Biochemist: The target is a cupredoxin domain-containing protein from Actinomycetes, possibly just one domain of it: MTITVHVGAVVTWTNADQDSHTVTSVPPASQLQSPALNTSGVYRHTFTAAGTYAYLCTIHPFMTGTVVVTR

The starting binder is an antibody Fv, numbered sequentially along each chain: VH: EVQLQQSGPELVKPGASVKMSCKASGYTSTTDYMHWVKQKPGQGLEWIGYINLSDGTIKYNEKFKGKATLTSDKSSSTAYMELSSLTSEDSAVYYCARGLAFEYWGQGTLVTVSA VL: DIVMTQSPATLSVTPGDRVSLSCRASQSVIVFLHWYRQKSHESPRLLIKYATVLESGIPSRFSGSGSGSDFTLSINSVEPEDVGVYYCQNLYGSSLTFGSGTKLEIK

Structure prediction before any mutation:
């Protein structure tokens, strides 16, 4: 899943699933480092620099995403 | 140290079935997902599917639905794969692998289907 | 359904050479691409994960680059132990496919 936001945006991840998930930057990036989010768990991050930020769930294969941050 | 130990080689006849095992041991911070990969002699790698050792959730590569059946035993940390209706096209080494980037691989199980 | 195309199919080199192996995805996988080496009669071994990250225990002569659909594995000074077949793999969306491999040989 890819979303696009402007610099300064706060992105909120909400776990709507029964399973736990994480929001974790793809190495070598480290900006996103959520704990395990149980059902209804929330993780927020403010993006202050333009760029493309790939992330994954460290628990489930195939669960990946991207945030594109524009000026 | 994570280790994946697979069952020994199998020589089987066409039309039969075979069931092989992959036992996980050692400490790991990786996921509970066990993947299976096929490699025919002298050829590349083909993903078969995965099974979650904790809850039994399964995903198959569509090409292997009806050919491969994945099961697991949580208490022994063992995944199983059964191949049915064997033909010569099923002769291959079968690997189990674990980790988000397949950091850990078993040693492989050779299956030879011989008439 | 992401097809991974590797080139060349075979690469014959002299120890000490710098080599580059190419992997192209039929559509963008962003950075969700991994590289493995398989020595004769052995299981594959992870070398590079997420296109550029060197796996623990892998010699620093190995490196990865690229993003999107074009990726390169580099060995800056080939050693005899590097003989084997190199595979790239994507794990993106619902796709998990391997490339056809590049065989690295010593002349």
């Amino acid at each position: 899943m890819t979303i696009t936001v402007h610099v300064g945006a706060v992105v909120t991840w909400t776990n709507a699933d029964q399973d736990s998930h994480t929001v974790t930057s793809v190495p070598p990036a480290s900006q996103l480092q959520s704990p395990a989010l149980n059902t209804s768990g929330v993780y927020r991050h403010t993006f202050t620099a333009a760029g493309t930020y790939a992330y994954l769930c460290t628990i489930h294969p195939f669960m990946t995403g991207t945030v594109v941050v524009t000026r | 140290e994570v280790q994946l130990q697979q069952s020994g080689p199998e020589l089987v006849k066409p039309g039969a079935s075979v069931k092989m095992s992959c036992k996980a041991s050692g400490y790991t911070s990786t996921t509970d997902y066990m993947h299976w990969v096929k490699q025919k002699p002298g050829q590349g790698l083909e993903w078969i599917g995965y099974i979650n050792l904790s809850d039994g959730t399964i995903k198959y590569n569509e090409k292997f639905k009806g050919k491969a059946t994945l099961t697991s035993d949580k208490s022994s940390s063992t995944a199983y794969m059964e191949l049915s209706s064997l033909t010569s096209e099923d002769s291959a080494v079968y690997y189990c692998a674990r980790g988000l980037a397949f950091e850990y691989w078993g040693q492989g199980t050779l299956v030879t289907v011989s008439a | 359904d992401i097809v991974m195309t590797q080139s060349p199919a075979t690469l014959s080199v002299t120890p000490g050479d710098r080599v580059s192996l190419s992997c192209r995805a039929s559509q963008s996988v962003i950075v969700f691409l991994h590289w493995y080496r398989q020595k004769s009669h052995e299981s594959p071994r992870l070398l590079i994960k997420y296109a550029t990250v060197l796996e623990s225990g892998i010699p620093s002569r190995f490196s990865g680059s690229g993003s999107g659909s074009d990726f390169t594995l580099s060995i800056n000074s080939v050693e005899p132990e590097d003989v084997g077949v190199y595979y790239c793999q994507n794990l993106y969306g619902s796709s998990l496919t391997f490339g056809s491999g590049t065989k690295l040989e010593i002349k």

Where does it sit?

Structural biologist: On a largely hydrophobic patch. The heavy chain meets the target loop running from Thr58 to Phe62, while the light chain reaches Phe62, the loop residues Val26 and Pro27, and the strand residues Ala54, Leu56 and Thr64. All structures and outcomes here are computed, with nothing measured in a lab.

Biochemist: How does heavy-chain Leu100Lys/light-chain Phe32His compare with the starting design in affinity?

Structural biologist: It is predicted to fall far short. Leu100, in CDR-H3, lies against target Thr58, and Phe32, in CDR-L1, covers target Val26, Ala54, Leu56 and Thr64. The variant has no reliable pose, so I can only infer that polar replacements suit these surfaces poorly.

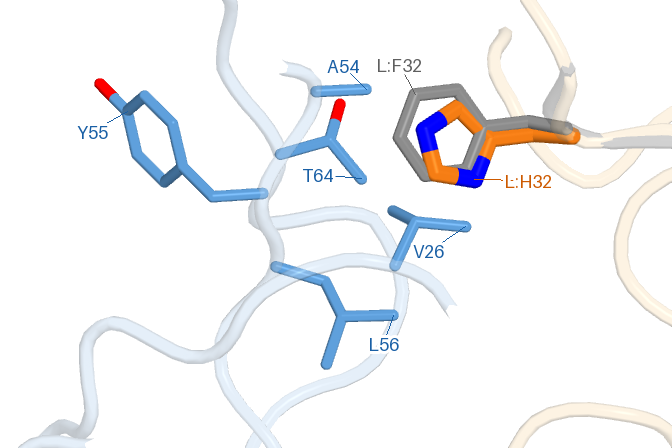
Light-chain Phe32His laid onto the earlier pose near target Val26, Ala54, Leu56 and Thr64, with the old side chain gray, the new orange and the target blue. Only one of the repeated predictions is pictured each time, with dashes for its possible hydrogen bonds; a bond that most other predictions lack is treated as absent in the text.

Biochemist: What is light-chain Phe32Ile/Leu91Asp likely to do to binding?

Structural biologist: Likely diminish it. Again the placement is uncertain. Isoleucine lacks the broad ring, and aspartate brings charge where CDR-L3 Leu91 meets target Phe62. Either could be responsible.

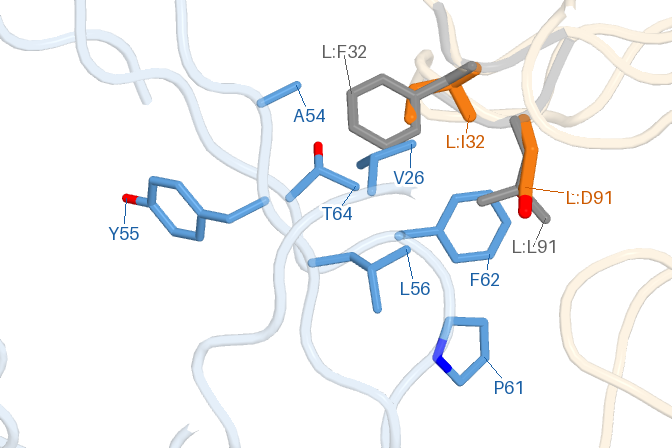
Light-chain Phe32Ile/Leu91Asp laid onto the earlier pose near target Val26, Leu56 and Phe62.

Biochemist: Does heavy-chain Thr31Asn hurt or help?

Structural biologist: Neither, by prediction. Both side chains at this CDR-H1 position only graze target Ile59, so the starting design remains the incumbent.

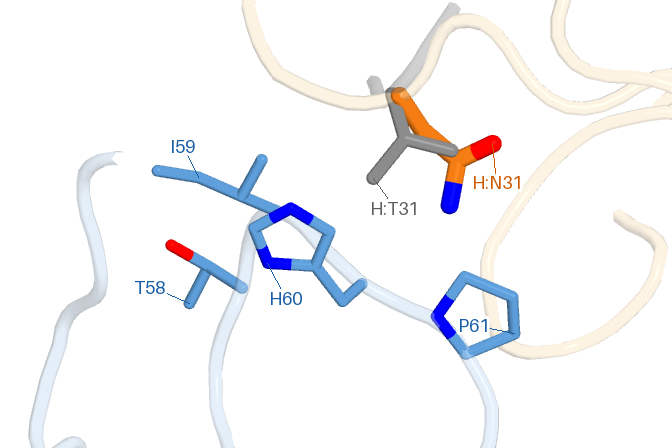
Heavy-chain Thr31Asn beside target Thr58 and Ile59.

Biochemist: How should heavy-chain Tyr33Gly/light-chain Ser94Gly rank against the incumbent?

Structural biologist: Above it in predicted binding, so both mutations carry forward. CDR-H1 position 33 gives up its contacts with target His60 and Pro61, but heavy-chain Tyr50 and Asn52 gain hydrogen bonds to the target's Ile59 backbone, and heavy-chain His35 reaches target Phe62. Position 94 only brushes Phe62 either way. Removing the ring may let the target loop settle closer, though neither mutation is isolated.

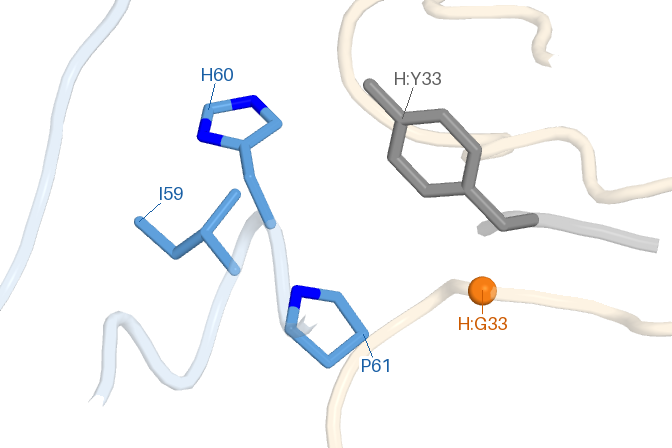
Heavy-chain Tyr33Gly beside target Ile59, His60 and Pro61.

Biochemist: How does heavy-chain Thr31Ile/Leu100Gln compare?

Structural biologist: Its predicted affinity falls short. Ile31 adds target Thr58 to its Ile59 contact. Gln100 hydrogen-bonds to the Thr58 backbone but loses leucine's contact with target Pro61, and light-chain Leu96 leaves target Phe62. The new bond may not repay the lost nonpolar packing.

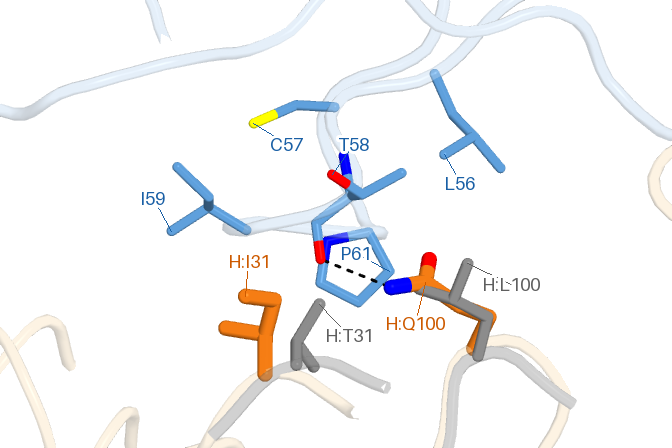
Heavy-chain Thr31Ile/Leu100Gln near target Thr58, Ile59 and Pro61.

Biochemist: What is heavy-chain Asp55Tyr likely to do?

Structural biologist: Likely enhance binding, making this the incumbent. Asp55, in CDR-H2, hydrogen-bonds to target His60 but sits near the like-charged target Asp19. Tyrosine instead rests against target Ser20 and Ile59, plausibly trading repulsion for packing. Other contacts shift too: heavy-chain Asn52 loses its backbone bond, heavy-chain Thr31 bonds to target Thr58, and light-chain Tyr92 reaches target Thr64.

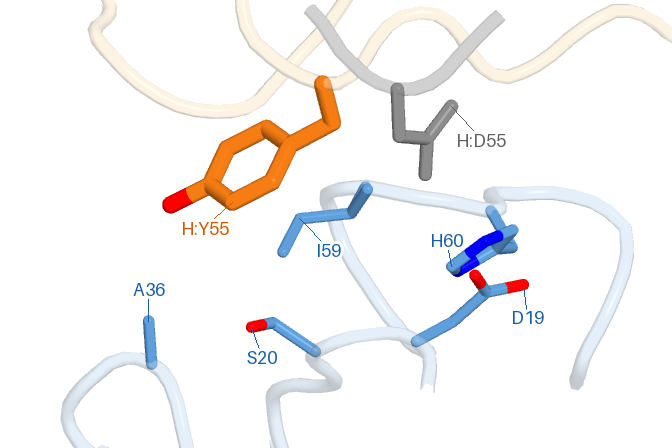
Heavy-chain Asp55Tyr near target Asp19, Ser20, Ile59 and His60.

Biochemist: Does heavy-chain Asn52Phe/light-chain Ile30Pro hurt or help?

Structural biologist: It is predicted to hurt. Phe52 makes fuller contact with target Ile59, but heavy-chain Thr31 loses its hold on target Thr58 and Ile59, and heavy-chain Tyr55 leaves target Ser20. The ring may crowd its neighbors. Proline, like isoleucine, hardly reaches target Thr66, but could alter CDR-L1's shape.

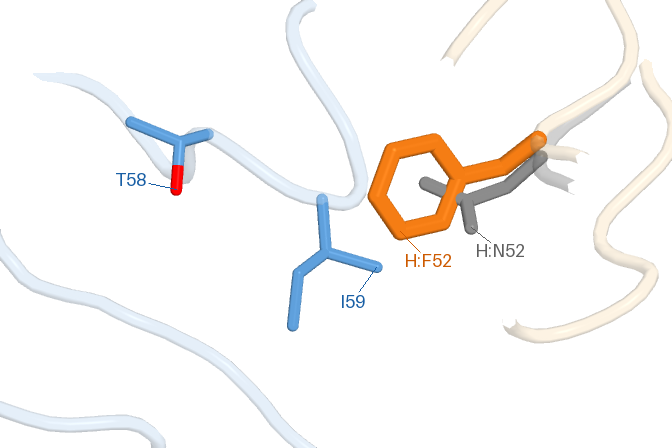
Heavy-chain Asn52Phe beside target Thr58 and Ile59.

Biochemist: Where does heavy-chain Thr57Val/light-chain Leu91Thr rank?

Structural biologist: Higher in predicted binding, and both are kept. Valine, close to threonine in shape, stays against target His60 without the hydrogen bond. Thr91 withdraws from target Pro61 and Phe62, while heavy-chain Leu100 picks up Pro61. With heavy-chain Thr31 also losing contacts, the gain has no obvious explanation.

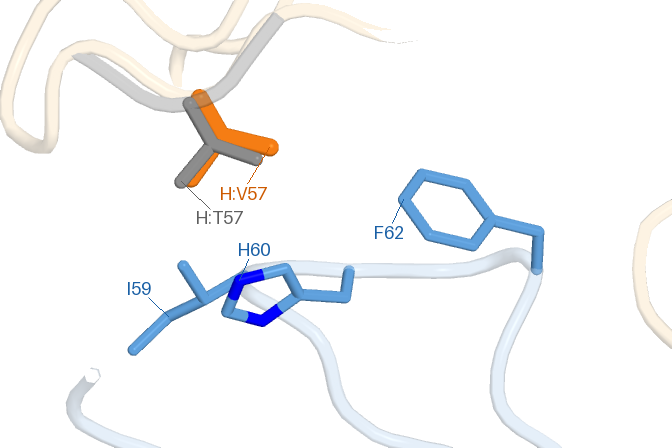
Heavy-chain Thr57Val near target Ile59, His60 and Phe62.

Biochemist: How does heavy-chain Thr31Asn/Tyr50Leu compare with that incumbent?

Structural biologist: It is expected to bind less well. Asn31 makes more contact with target Thr58. Leu50, in CDR-H2, still meets target Pro61 and Phe62, but has no hydroxyl to bond to the target's Ile59 backbone, which I suspect is the cost.

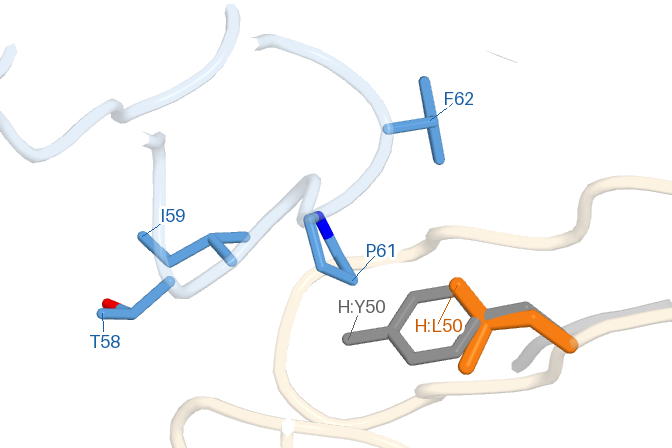
Heavy-chain Tyr50Leu, from the double mutant, near target Ile59, Pro61 and Phe62.

Biochemist: What is heavy-chain Tyr50Leu likely to do alone?

Structural biologist: Likely diminish binding greatly. The same backbone bond disappears, even as heavy-chain Thr31 gains a bond to target Thr58. This isolates position 50, where nonpolar contact alone seems insufficient. Asn31 apparently softens the loss, for unclear reasons.

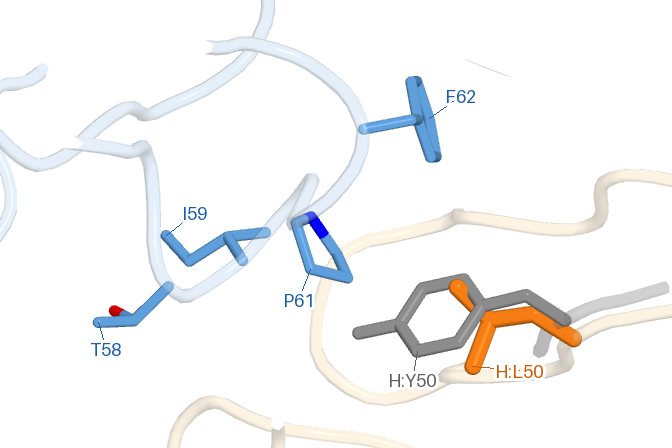
Heavy-chain Tyr50Leu near target Thr58, Ile59, Pro61 and Phe62.

Biochemist: Does heavy-chain Tyr50Leu/light-chain Leu96Ile hurt or help?

Structural biologist: It hurts badly in the prediction. The bond to target Ile59 is again missing, position 96 loses its faint touch on target Phe62, and heavy-chain Leu100 leaves target Pro61. Tyr50Leu could account for the drop by itself.

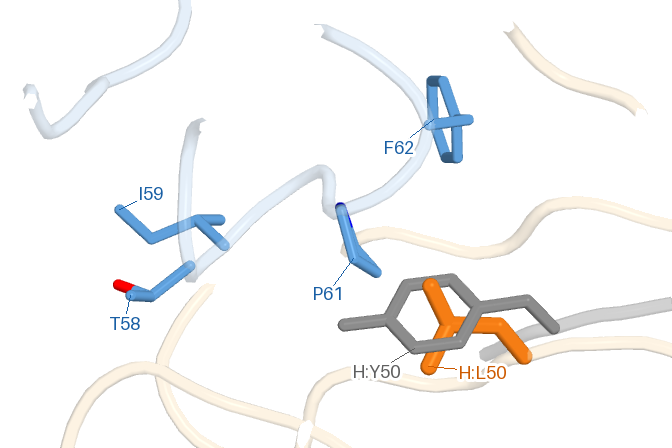
Heavy-chain Tyr50Leu, from the Leu96Ile combination, near target Ile59, Pro61 and Phe62.

Biochemist: How should light-chain Ile30Tyr/Phe32Asn be ranked?

Structural biologist: Far below the incumbent in predicted binding. Tyr30 gains a hydrogen bond to target Thr2 and lies against Thr2 and Thr66. But Asn32 only skims target Val26 and Thr64, abandoning Ala54 and Leu56, and light-chain Val53 leaves target Pro27. Gains at the rim apparently cannot replace the phenylalanine's coverage.

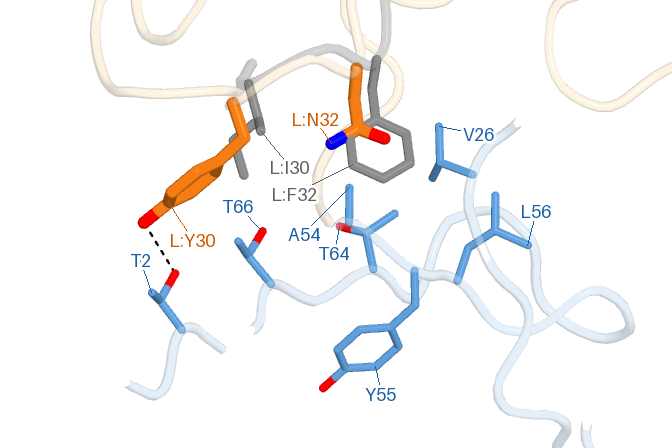
Light-chain Ile30Tyr/Phe32Asn near target Thr2, Val26, Leu56, Thr64 and Thr66.

Biochemist: How does heavy-chain Tyr50Phe/light-chain Phe32His compare?

Structural biologist: Its modelled affinity is lower. Phe50 keeps a ring on target Pro61 and Phe62 but loses the Ile59 backbone bond. His32, smaller and more polar than phenylalanine, retains only target Thr64. Either loss could matter.

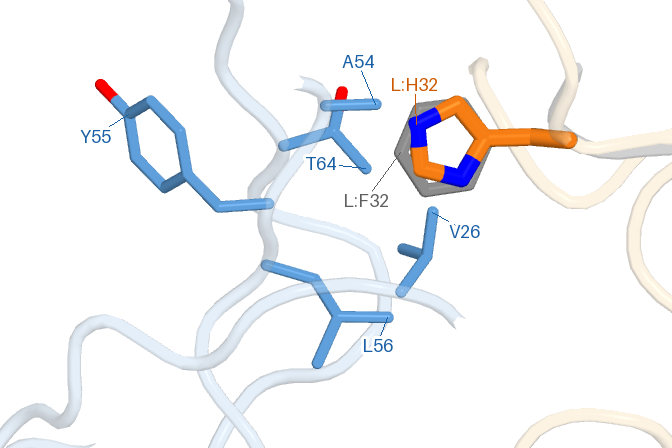
Light-chain Phe32His near target Val26, Ala54, Leu56 and Thr64.

Biochemist: What is heavy-chain Tyr55Asp/Lys59Leu likely to do?

Structural biologist: Likely little, so the incumbent stays. Asp55 gives up target Ser20 and Ile59 and returns near Asp19, but regains its His60 bond. Leu59 lies against target Phe62, as lysine does. Leucine may offset a cost from aspartate, or tyrosine may matter less in this background.

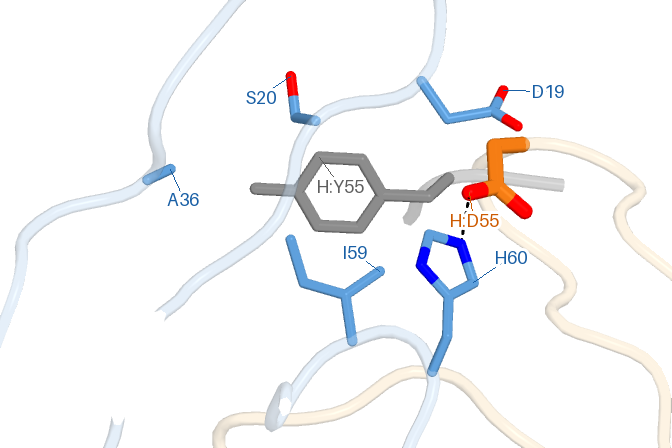
Heavy-chain Tyr55Asp near target Asp19, Ser20, Ile59 and His60.

Biochemist: Does heavy-chain Val57Leu/light-chain Gly93Leu hurt or help?

Structural biologist: It is predicted to hurt greatly. Leu57 still meets target His60. In CDR-L3, Gly93's backbone bonds to target Thr64, whereas Leu93's bonds to the target's Phe62 backbone. A side chain may force that loop to rearrange, though extra bulk at 57 could contribute.

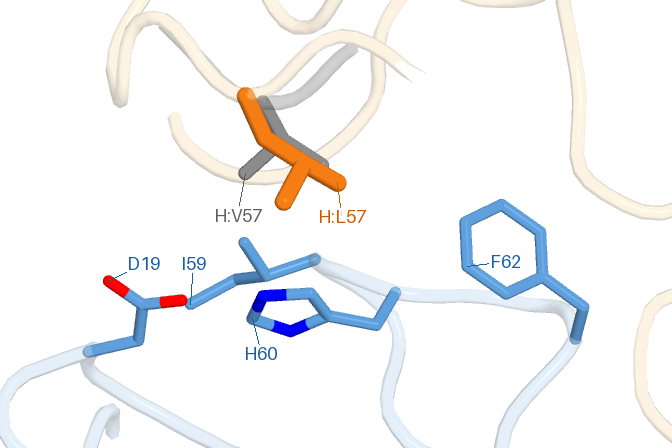
Heavy-chain Val57Leu near target Asp19, His60 and Phe62.

Biochemist: Where does heavy-chain Val57Thr/light-chain Gly94Ser rank?

Structural biologist: Below the incumbent, as predicted binding goes. Both restore starting residues. Thr57 recovers its bond to target His60, while Ser94 loses glycine's slight contact with target Phe62. The contacts explain little, but an extra hydrogen bond is no guarantee of improvement.

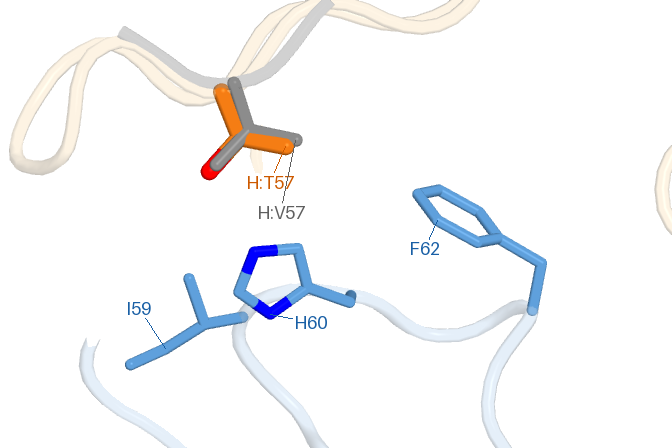
Heavy-chain Val57Thr near target Ile59, His60 and Phe62.

Biochemist: How does heavy-chain Tyr50Asp/light-chain Phe32Trp compare?

Structural biologist: It is predicted to fall far short, and no dependable pose emerges. Aspartate puts charge where tyrosine covers target Pro61 and Phe62, and tryptophan may be too large for phenylalanine's place by target Val26 and Leu56. I cannot separate the two.

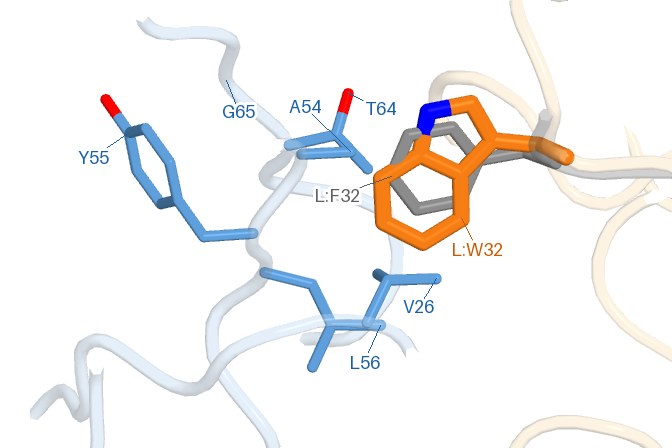
Light-chain Phe32Trp near target Val26, Ala54, Leu56 and Thr64.

Biochemist: What is heavy-chain Tyr50Asn/Asn52Ser likely to do?

Structural biologist: Likely diminish binding greatly. Asn50 holds no stable target contact, losing both the packing and the backbone bond, presumably because it is too short. Ser52 remains marginal beside target Ile59, and heavy-chain Tyr55 leaves target Ser20.

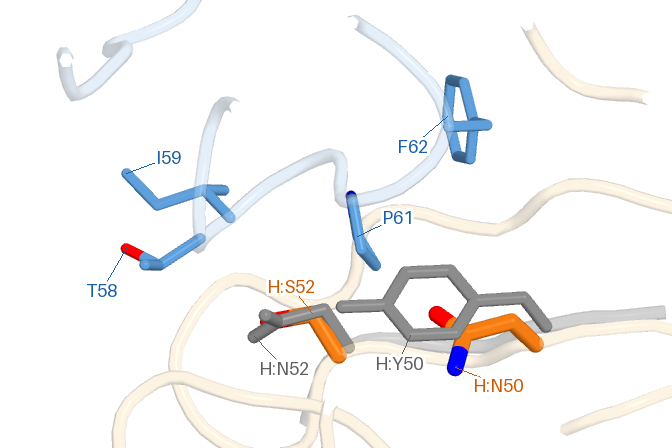
Heavy-chain Tyr50Asn/Asn52Ser near target Thr58, Ile59, Pro61 and Phe62.

Biochemist: Which design is best overall?

Structural biologist: The one carrying heavy-chain Tyr33Gly/Asp55Tyr/Thr57Val and light-chain Leu91Thr/Ser94Gly. It is predicted to bind far better than the start, with moderate confidence in its modelled interface. Its sequence is: VH: EVQLQQSGPELVKPGASVKMSCKASGYTSTTDGMHWVKQKPGQGLEWIGYINLSYGVIKYNEKFKGKATLTSDKSSSTAYMELSSLTSEDSAVYYCARGLAFEYWGQGTLVTVSA VL: DIVMTQSPATLSVTPGDRVSLSCRASQSVIVFLHWYRQKSHESPRLLIKYATVLESGIPSRFSGSGSGSDFTLSINSVEPEDVGVYYCQNTYGGSLTFGSGTKLEIK

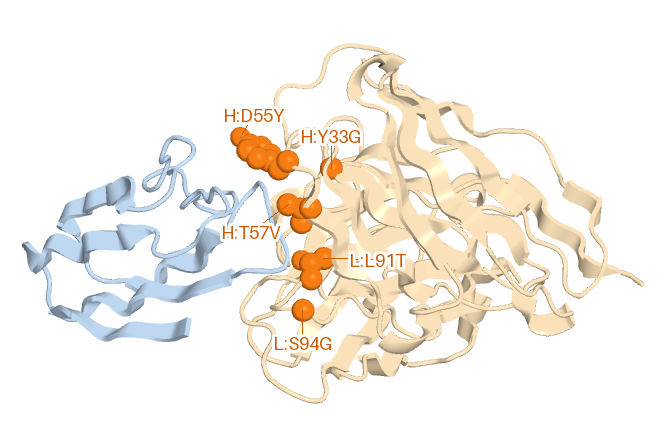
The final complex, with the target pale blue, the binder pale orange and side chains that differ from the start as orange spheres.

Biochemist: So what does this target want from a binder?

Structural biologist: The predictions favor two aromatic anchors. Heavy-chain Tyr50 covers target Pro61 and Phe62 while bonding to the Ile59 backbone. Light-chain Phe32 spans target Val26, Ala54, Leu56 and Thr64. Every design replacing either fares worse, though only Tyr50 is changed alone.

Around them, the predictions favor nonpolar packing from heavy-chain Leu100 on target Leu56, Thr58 and Pro61, and from heavy-chain Val57 on target His60. Heavy-chain Tyr55 suits target Ser20 and Ile59, though aspartate is tolerated alongside heavy-chain Leu59. Light-chain Tyr50 and Val53 cover target Pro27, and light-chain Tyr92 and Gly93 hold target Thr64. Small residues at heavy-chain 33 and light-chain 91, 93 and 94 accompany the best result, although their separate contributions are unknown.

They argue against putting charged or polar side chains on the hydrophobic patch, adding bulk at heavy-chain 52 or light-chain 93, and trading broad packing for a stray hydrogen bond.